Mutating a minibinder against thioredoxin

The target is a thioredoxin, one of a family of small proteins known for thiol-disulfide exchange. Its binding site here is made mostly of loops, and its partner is a helical minibinder of 89 residues.

Target sequence: MKLLKFKQNNCTPCKMVDQFIVEDLKTDADETLILFSGDKRADELAAKYGVMQTPTLVLVGDNEEVIDIVRGVGQAKIRGIFEKRGLI

Starting binder sequence: DLAALEAMRKSLKKKAKSAIKAAKKLKKFPGVDLKKAKKHLRVAKKVLKELKNADANDDDFEDKLMDLKQRIEFVKGYLAYEFEKIANN

Predicted complex (target, then binder):
Amino acid sequence: MKLLKFKQNNCTPCKMVDQFIVEDLKTDADETLILFSGDKRADELAAKYGVMQTPTLVLVGDNEEVIDIVRGVGQAKIRGIFEKRGLI
Amino acid sequence: DLAALEAMRKSLKKKAKSAIKAAKKLKKFPGVDLKKAKKHLRVAKKVLKELKNADANDDDFEDKLMDLKQRIEFVKGYLAYEFEKIANN
Repeated sequence: MKLLKFKQNNCTPCKMVDQFIVEDLKTDADETLILFSGDKRADELAAKYGVMQTPTLVLVGDNEEVIDIVRGVGQAKIRGIFEKRGLI
Repeated sequence: DLAALEAMRKSLKKKAKSAIKAAKKLKKFPGVDLKKAKKHLRVAKKVLKELKNADANDDDFEDKLMDLKQRIEFVKGYLAYEFEKIANN
């Protein structure tokens, strides 16, 4: 399983979530994907998983299947998807 | 503070209207992925409709505005990048 974190530059909700993950959960996602910045892979993965807002966390299985998605800044849901990944 | 939330709603409506205009303009350029441009246009229109219809008396009003803000900021990021690519090529 991999936990993907989708974000974009100049995104205050993204900064809030990053701070919560680092300071409260004391970890990070497996990959951080910055959208609309010239990283074609990040933009392609966002399209593949239907990401239409940031921040968004996507938990993918070993066969690239979507196991869970958390959109927005809700700390309880963010903690939950990190627990499902086994990072906390 | 309700006054701050209504100011936020007003600002977000302006951003959604601007995004709708920009997305329509983007669709006219050659080489643009029309499926993606149309999808982002639909999101901007839906965000504007939801901003107009949101009830300030609902307990979830602030959460709803934050969700709509995140969706419109995504559309704006997409549009800014697409126009940057057009301007540089």

At the start, the binder's third helix lies across target residues that include Pro13, Phe36 and Gln53, while its second helix meets target Met52. All structures and binding effects here are model predictions, so experiments might show something different. Each mutant is made from the template, the best design so far, and compared with it.

1. Binder Gln70, in helix 3, touches target Pro13 and hydrogen-bonds to target Gln53. If we change glutamine 70 to glutamate, does the binder hold on any differently? Prediction: Yes, it holds on better, and this mutant becomes the template. Glu70 keeps the same contacts. Since the two side chains are nearly identical in shape, the gain may come from the negative charge, which makes glutamate a stronger hydrogen-bond acceptor.

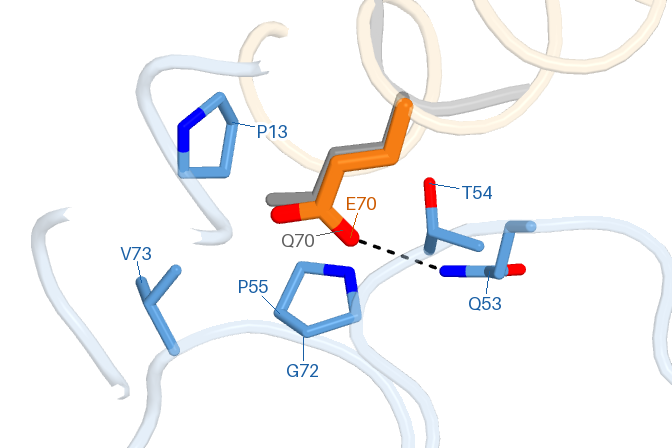
Glutamine 70 (gray) to glutamate (orange), with target residues in blue, including Pro13, Gln53 and Thr54. Only one of the repeated predictions is pictured each time, with dashes for its possible hydrogen bonds; only those that persist from model to model count as bonds in the text.

2. Binder Phe74, in helix 3, nestles among target Leu35, Phe36, Val51, Met52, Gln53 and Thr54. With phenylalanine 74 to isoleucine, does the mutant retain, exceed or fall short of the template's binding? Prediction: It falls far short. The binder can no longer be placed reliably on the target. A shorter, branched side chain probably cannot fill the space the flat ring occupies.

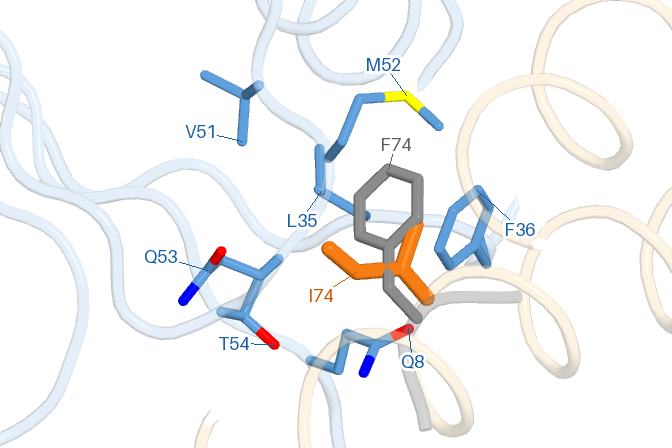
Phenylalanine 74 to isoleucine, overlaid on the template's pose, near target Leu35, Phe36 and Met52.

3. Binder Asp67, in helix 3, hydrogen-bonds to target Gln53. What is the verdict on aspartate 67 to glutamine: tighter, looser or the same binding? Prediction: Much looser. No dependable bound arrangement emerges. Glutamine is both longer and uncharged, so the bond to Gln53 may depend on aspartate's reach, its charge or both.

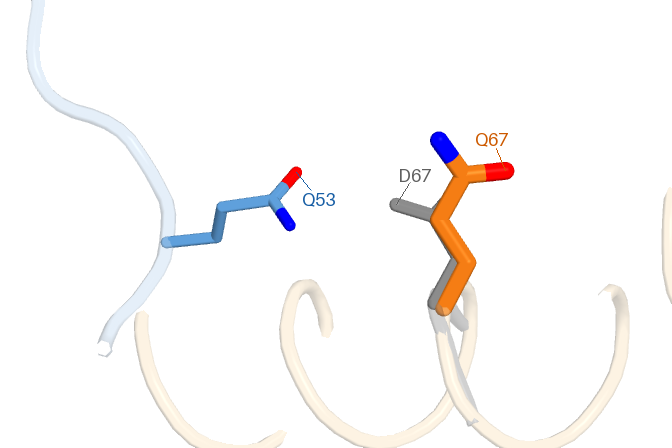
Aspartate 67 to glutamine, beside target Gln53.

4. Binder Phe74 sits between the target loops carrying Phe36 and Met52. Is binding lost with phenylalanine 74 to glutamine? Prediction: Yes, it declines steeply. The binder's position becomes uncertain. A flexible, polar amide is presumably a poor substitute for a broad ring in these largely nonpolar surroundings.

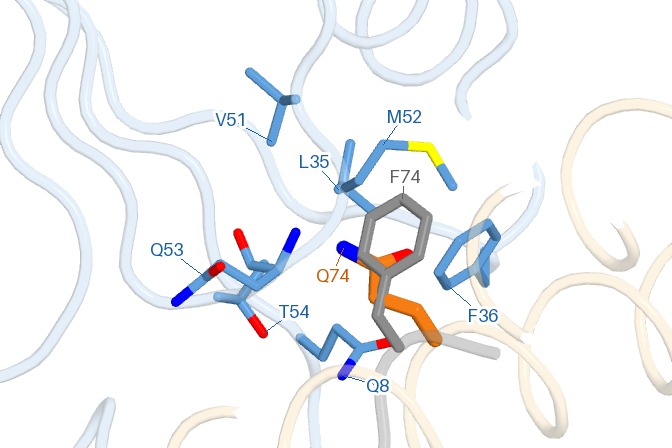
Phenylalanine 74 to glutamine, overlaid on the template's pose, near target Phe36, Val51 and Met52.

5. Binder Tyr78, in helix 3, rests against target Phe36. Is tyrosine 78 to valine expected to strengthen or weaken binding? Prediction: It weakens binding greatly. There is no trustworthy complex from which to read new contacts. Valine is probably too short to replace the contact between aromatic rings, and it is also less suited to a helix.

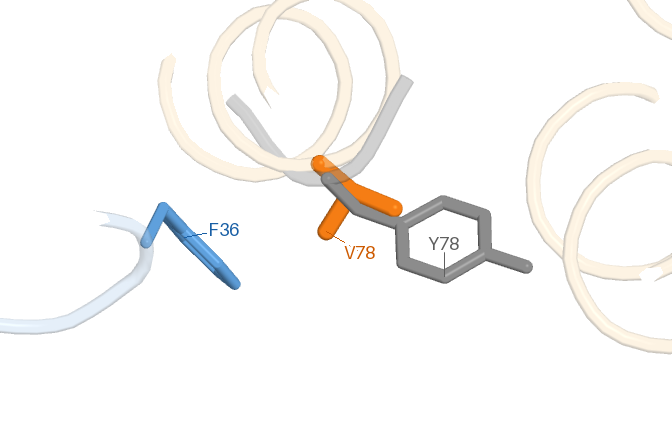
Tyrosine 78 to valine, beside target Phe36.

6. Binder Glu73, in helix 3, only grazes target Gln8 in the template. If we change glutamate 73 to lysine, does the binder's hold change? Prediction: Yes, it loses much of its hold. The mutant finds no convincing place on the target. So light a contact does not explain so large a loss, though reversing the charge may upset electrostatic interactions with the target or within the binder.

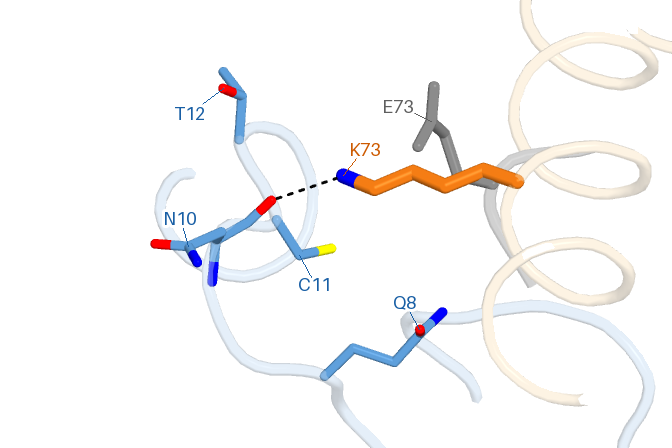
Glutamate 73 to lysine, near target Gln8, Asn10, Cys11 and Thr12.

7. The ring of binder Phe74 meets target Leu35, Phe36 and the stretch from Val51 to Thr54. Does phenylalanine 74 to tyrosine match, exceed or fall short of the template's binding? Prediction: It falls far short. Tyr74 keeps those neighbors and even adds a hydrogen bond to the backbone of target Val51, so the contacts alone do not explain the loss. Burying the hydroxyl may cost more, through crowding or separation from water, than the bond repays.

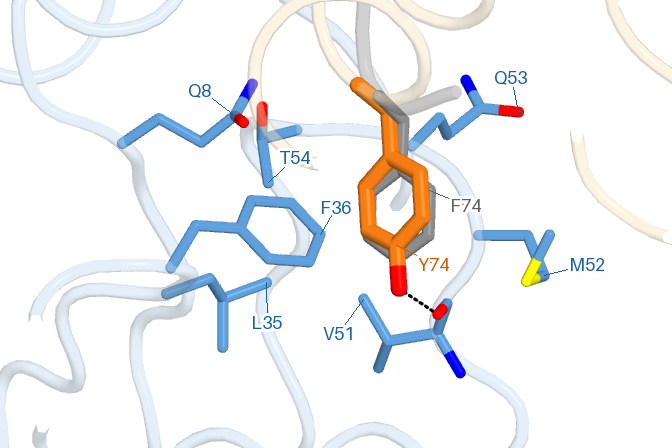
Phenylalanine 74 to tyrosine, with target residues including Phe36, Val51 and Met52.

8. Binder Tyr78 leans on target Phe36. Does tyrosine 78 to phenylalanine give tighter, looser or the same binding? Prediction: About the same, so the template keeps tyrosine. Phe78 still meets Phe36. Taken with the valine mutant, this suggests that the ring matters here and the hydroxyl is dispensable.

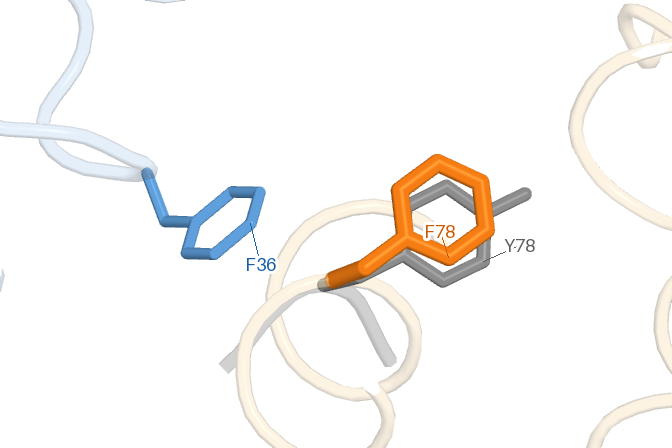
Tyrosine 78 to phenylalanine, beside target Phe36.

9. Binder Tyr81, in helix 3, lies against target Phe36 and Gly38. Is binding lost with tyrosine 81 to histidine? Prediction: No, it improves, and His81 joins Glu70 in the template. Histidine keeps the contact with Phe36 and gives up the one with Gly38. A smaller polar ring may fit more comfortably beside this loop, although no new contact accounts for the gain.

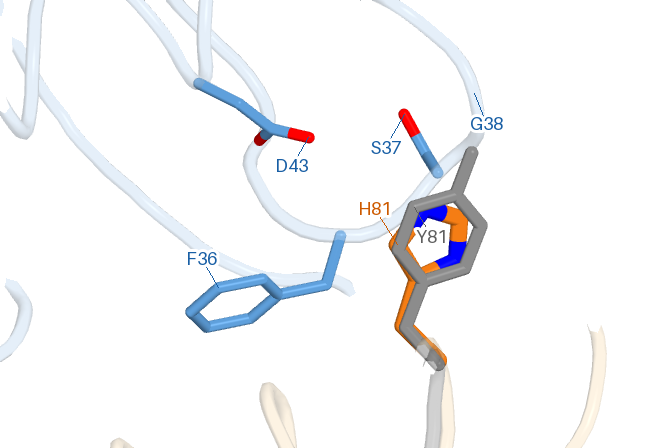
Tyrosine 81 to histidine, near target Phe36, Ser37, Gly38 and Asp43.

10. Binder Glu73 makes only glancing contact with target Gln8. Is glutamate 73 to alanine expected to strengthen or weaken binding? Prediction: It weakens binding. Ala73 still brushes Gln8, so the contacts offer no explanation. Removing the charge does less harm than reversing it with lysine, which suggests that a negative charge is useful here.

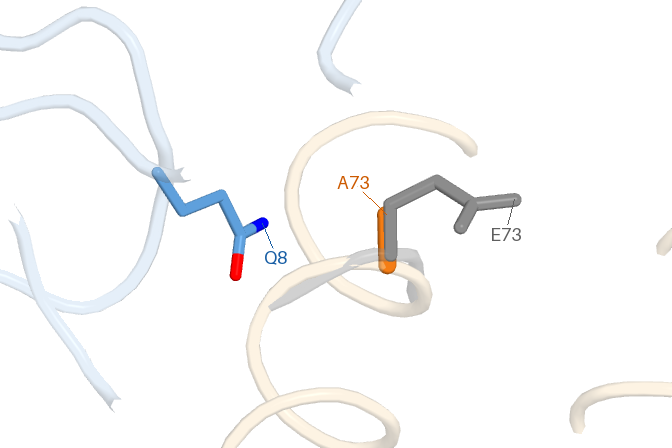
Glutamate 73 to alanine, beside target Gln8.

11. Binder Lys69, in helix 3, has no lasting contact with the target. If we change lysine 69 to leucine, does the binder hold on any differently? Prediction: Yes, it holds on far better, and Leu69 enters the template. Leucine now rests against target Pro13, while binder Phe74 loses its contact with target Thr54. The gain probably comes from covering proline's nonpolar ring with a hydrophobic side chain that also suits a helix.

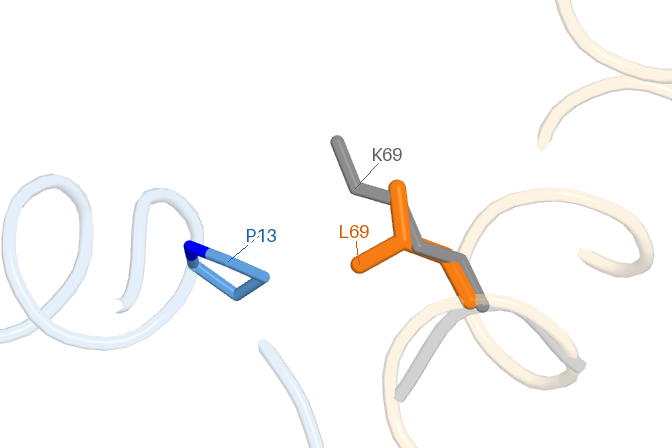
Lysine 69 to leucine, beside target Pro13.

12. Binder Ala22 sits in helix 1, away from the target. With alanine 22 to serine, does the mutant retain, exceed or fall short of the template's binding? Prediction: It roughly retains it, and the template is unchanged. Ser22 also stays clear of the target, and the added hydroxyl seems easily accommodated.

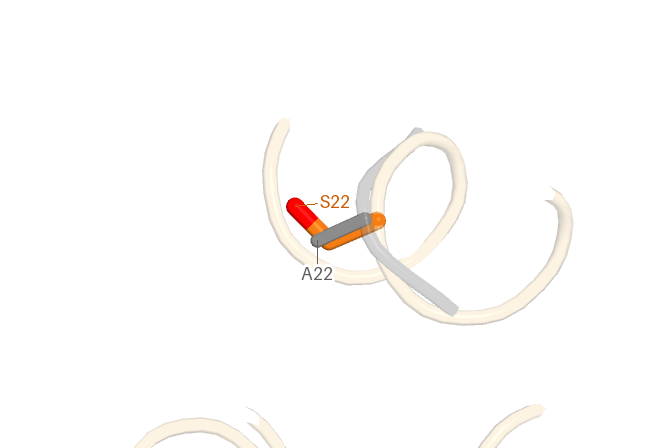
Alanine 22 to serine, with no target residue close enough to show.

13. Binder Met8, also in helix 1, does not engage the target. What is the verdict on methionine 8 to leucine: tighter, looser or the same? Prediction: About the same, and the mutation is not kept. Leu8 remains outside the interface, though binder Phe74 regains contact with target Thr54. Exchanging similarly sized hydrophobic residues probably leaves the fold intact.

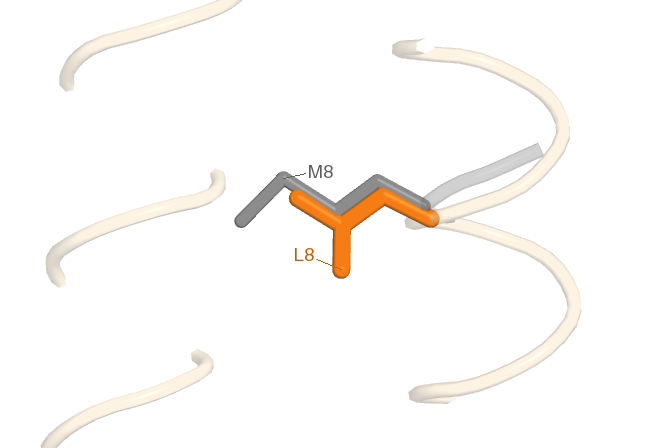
Methionine 8 to leucine, with no target residue near enough to draw.

14. Binder Leu51, in helix 2, makes no persistent target contact. Is binding lost with leucine 51 to alanine? Prediction: Yes, it declines. Ala51 does not reach the target either, but elsewhere binder Met66 now touches target Met16, and binder Glu70 touches target Gly72. Losing leucine's bulk may loosen the binder's own packing and shift how its helices meet the site.

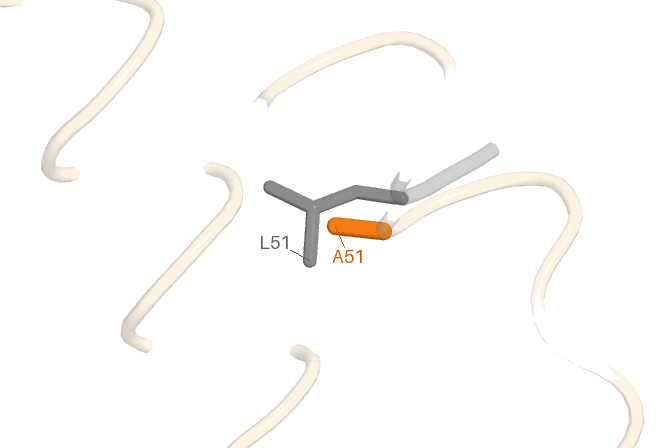
Leucine 51 to alanine, with no target residue in range.

15. Binder Lys27, in helix 1, lies outside the interface. Is lysine 27 to methionine expected to strengthen or weaken binding? Prediction: Neither; binding stays about the same, and the template keeps lysine. Met27 picks up no regular target contact, which is probably why this loss of a charge matters little.

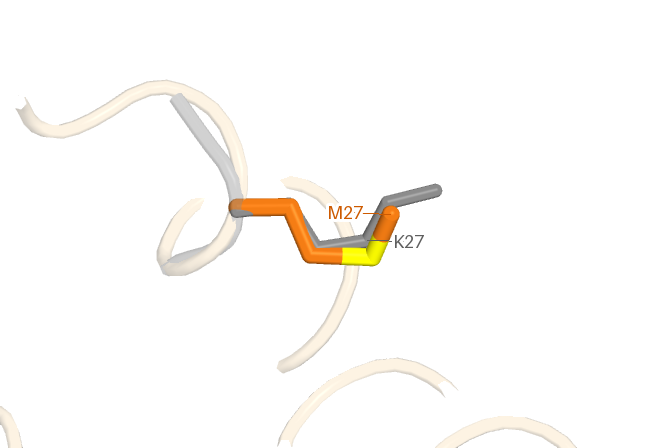
Lysine 27 to methionine, with no target residue close enough to appear.

16. Binder His40, in helix 2, presses against target Met52. If we change histidine 40 to isoleucine, does the binder's hold change? Prediction: Yes, its hold weakens. Ile40 only skims Met52, while binder Glu70 gains contact with target Gly72. Histidine's flat ring may offer methionine a better surface than a branched side chain does, even a more hydrophobic one.

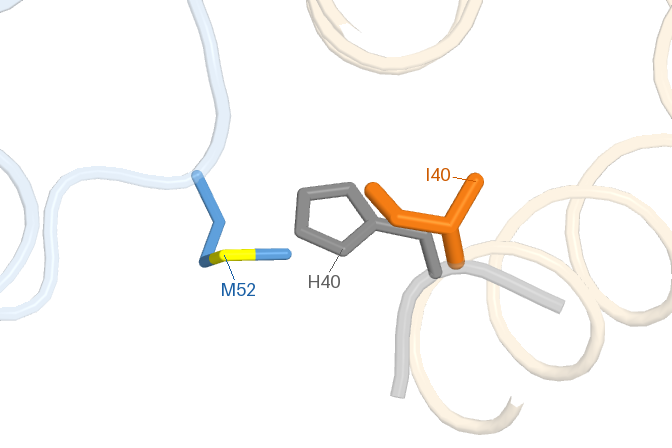
Histidine 40 to isoleucine, beside target Met52.

17. Binder Val43, in helix 2, just reaches target Met52. Does valine 43 to isoleucine match, exceed or fall short of the template's binding? Prediction: It falls short. Ile43 makes fuller contact with Met52, which does not explain a decline. The extra carbon may crowd that methionine or nearby binder side chains.

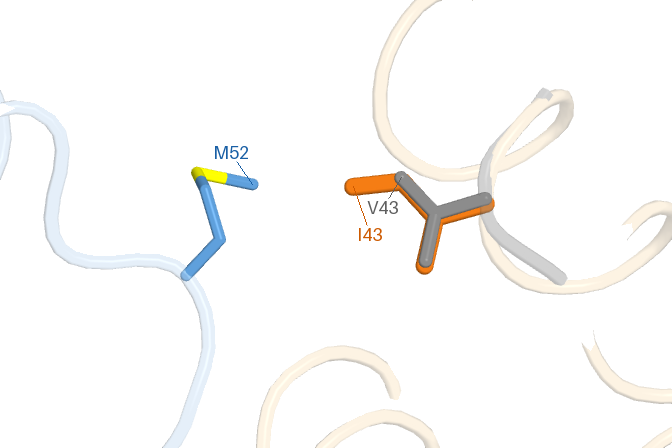
Valine 43 to isoleucine, beside target Met52.

The best design overall combines glutamine 70 to glutamate, tyrosine 81 to histidine and lysine 69 to leucine. It is predicted to bind far better than the starting binder, and its interface is modelled with confidence.

Final binder sequence: DLAALEAMRKSLKKKAKSAIKAAKKLKKFPGVDLKKAKKHLRVAKKVLKELKNADANDDDFEDKLMDLLERIEFVKGYLAHEFEKIANN

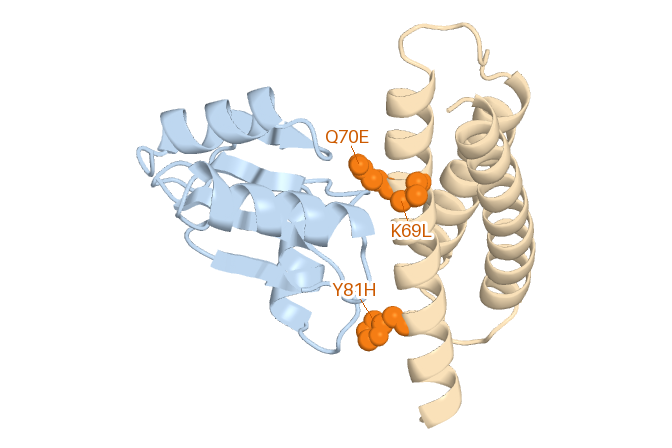
The whole final complex, with the target pale blue, the binder pale orange and the side chains that differ from the start as orange spheres.

The predictions favor a binder whose third helix carries most of the interface, with aromatic rings gathered around target Phe36. Binder position 74 prefers phenylalanine, with isoleucine, glutamine and even tyrosine all faring far worse. Position 78 accepts tyrosine or phenylalanine but not valine, and position 81 does better with histidine than with tyrosine.

Earlier in that helix, the predictions favor a hydrophobic leucine at 69, which joins binder Met66 and Glu70 around target Pro13. They also favor acidic side chains: binder Asp67 and Glu70 hydrogen-bond to target Gln53, and binder Glu73, which makes a backbone hydrogen bond with target Gln8 in the final complex, outperforms both alanine and lysine. In helix 2, binder Lys39 and His40 rest against target Met52, and histidine at 40 and valine at 43 are each preferred to isoleucine.

The mutations tried in helix 1 make little computed difference. What the predictions advise against is removing the rings at binder positions 74 and 78, giving up the acidic residues facing the target, trimming binder Leu51 to alanine, and assuming that an added contact or hydrogen bond must be an improvement.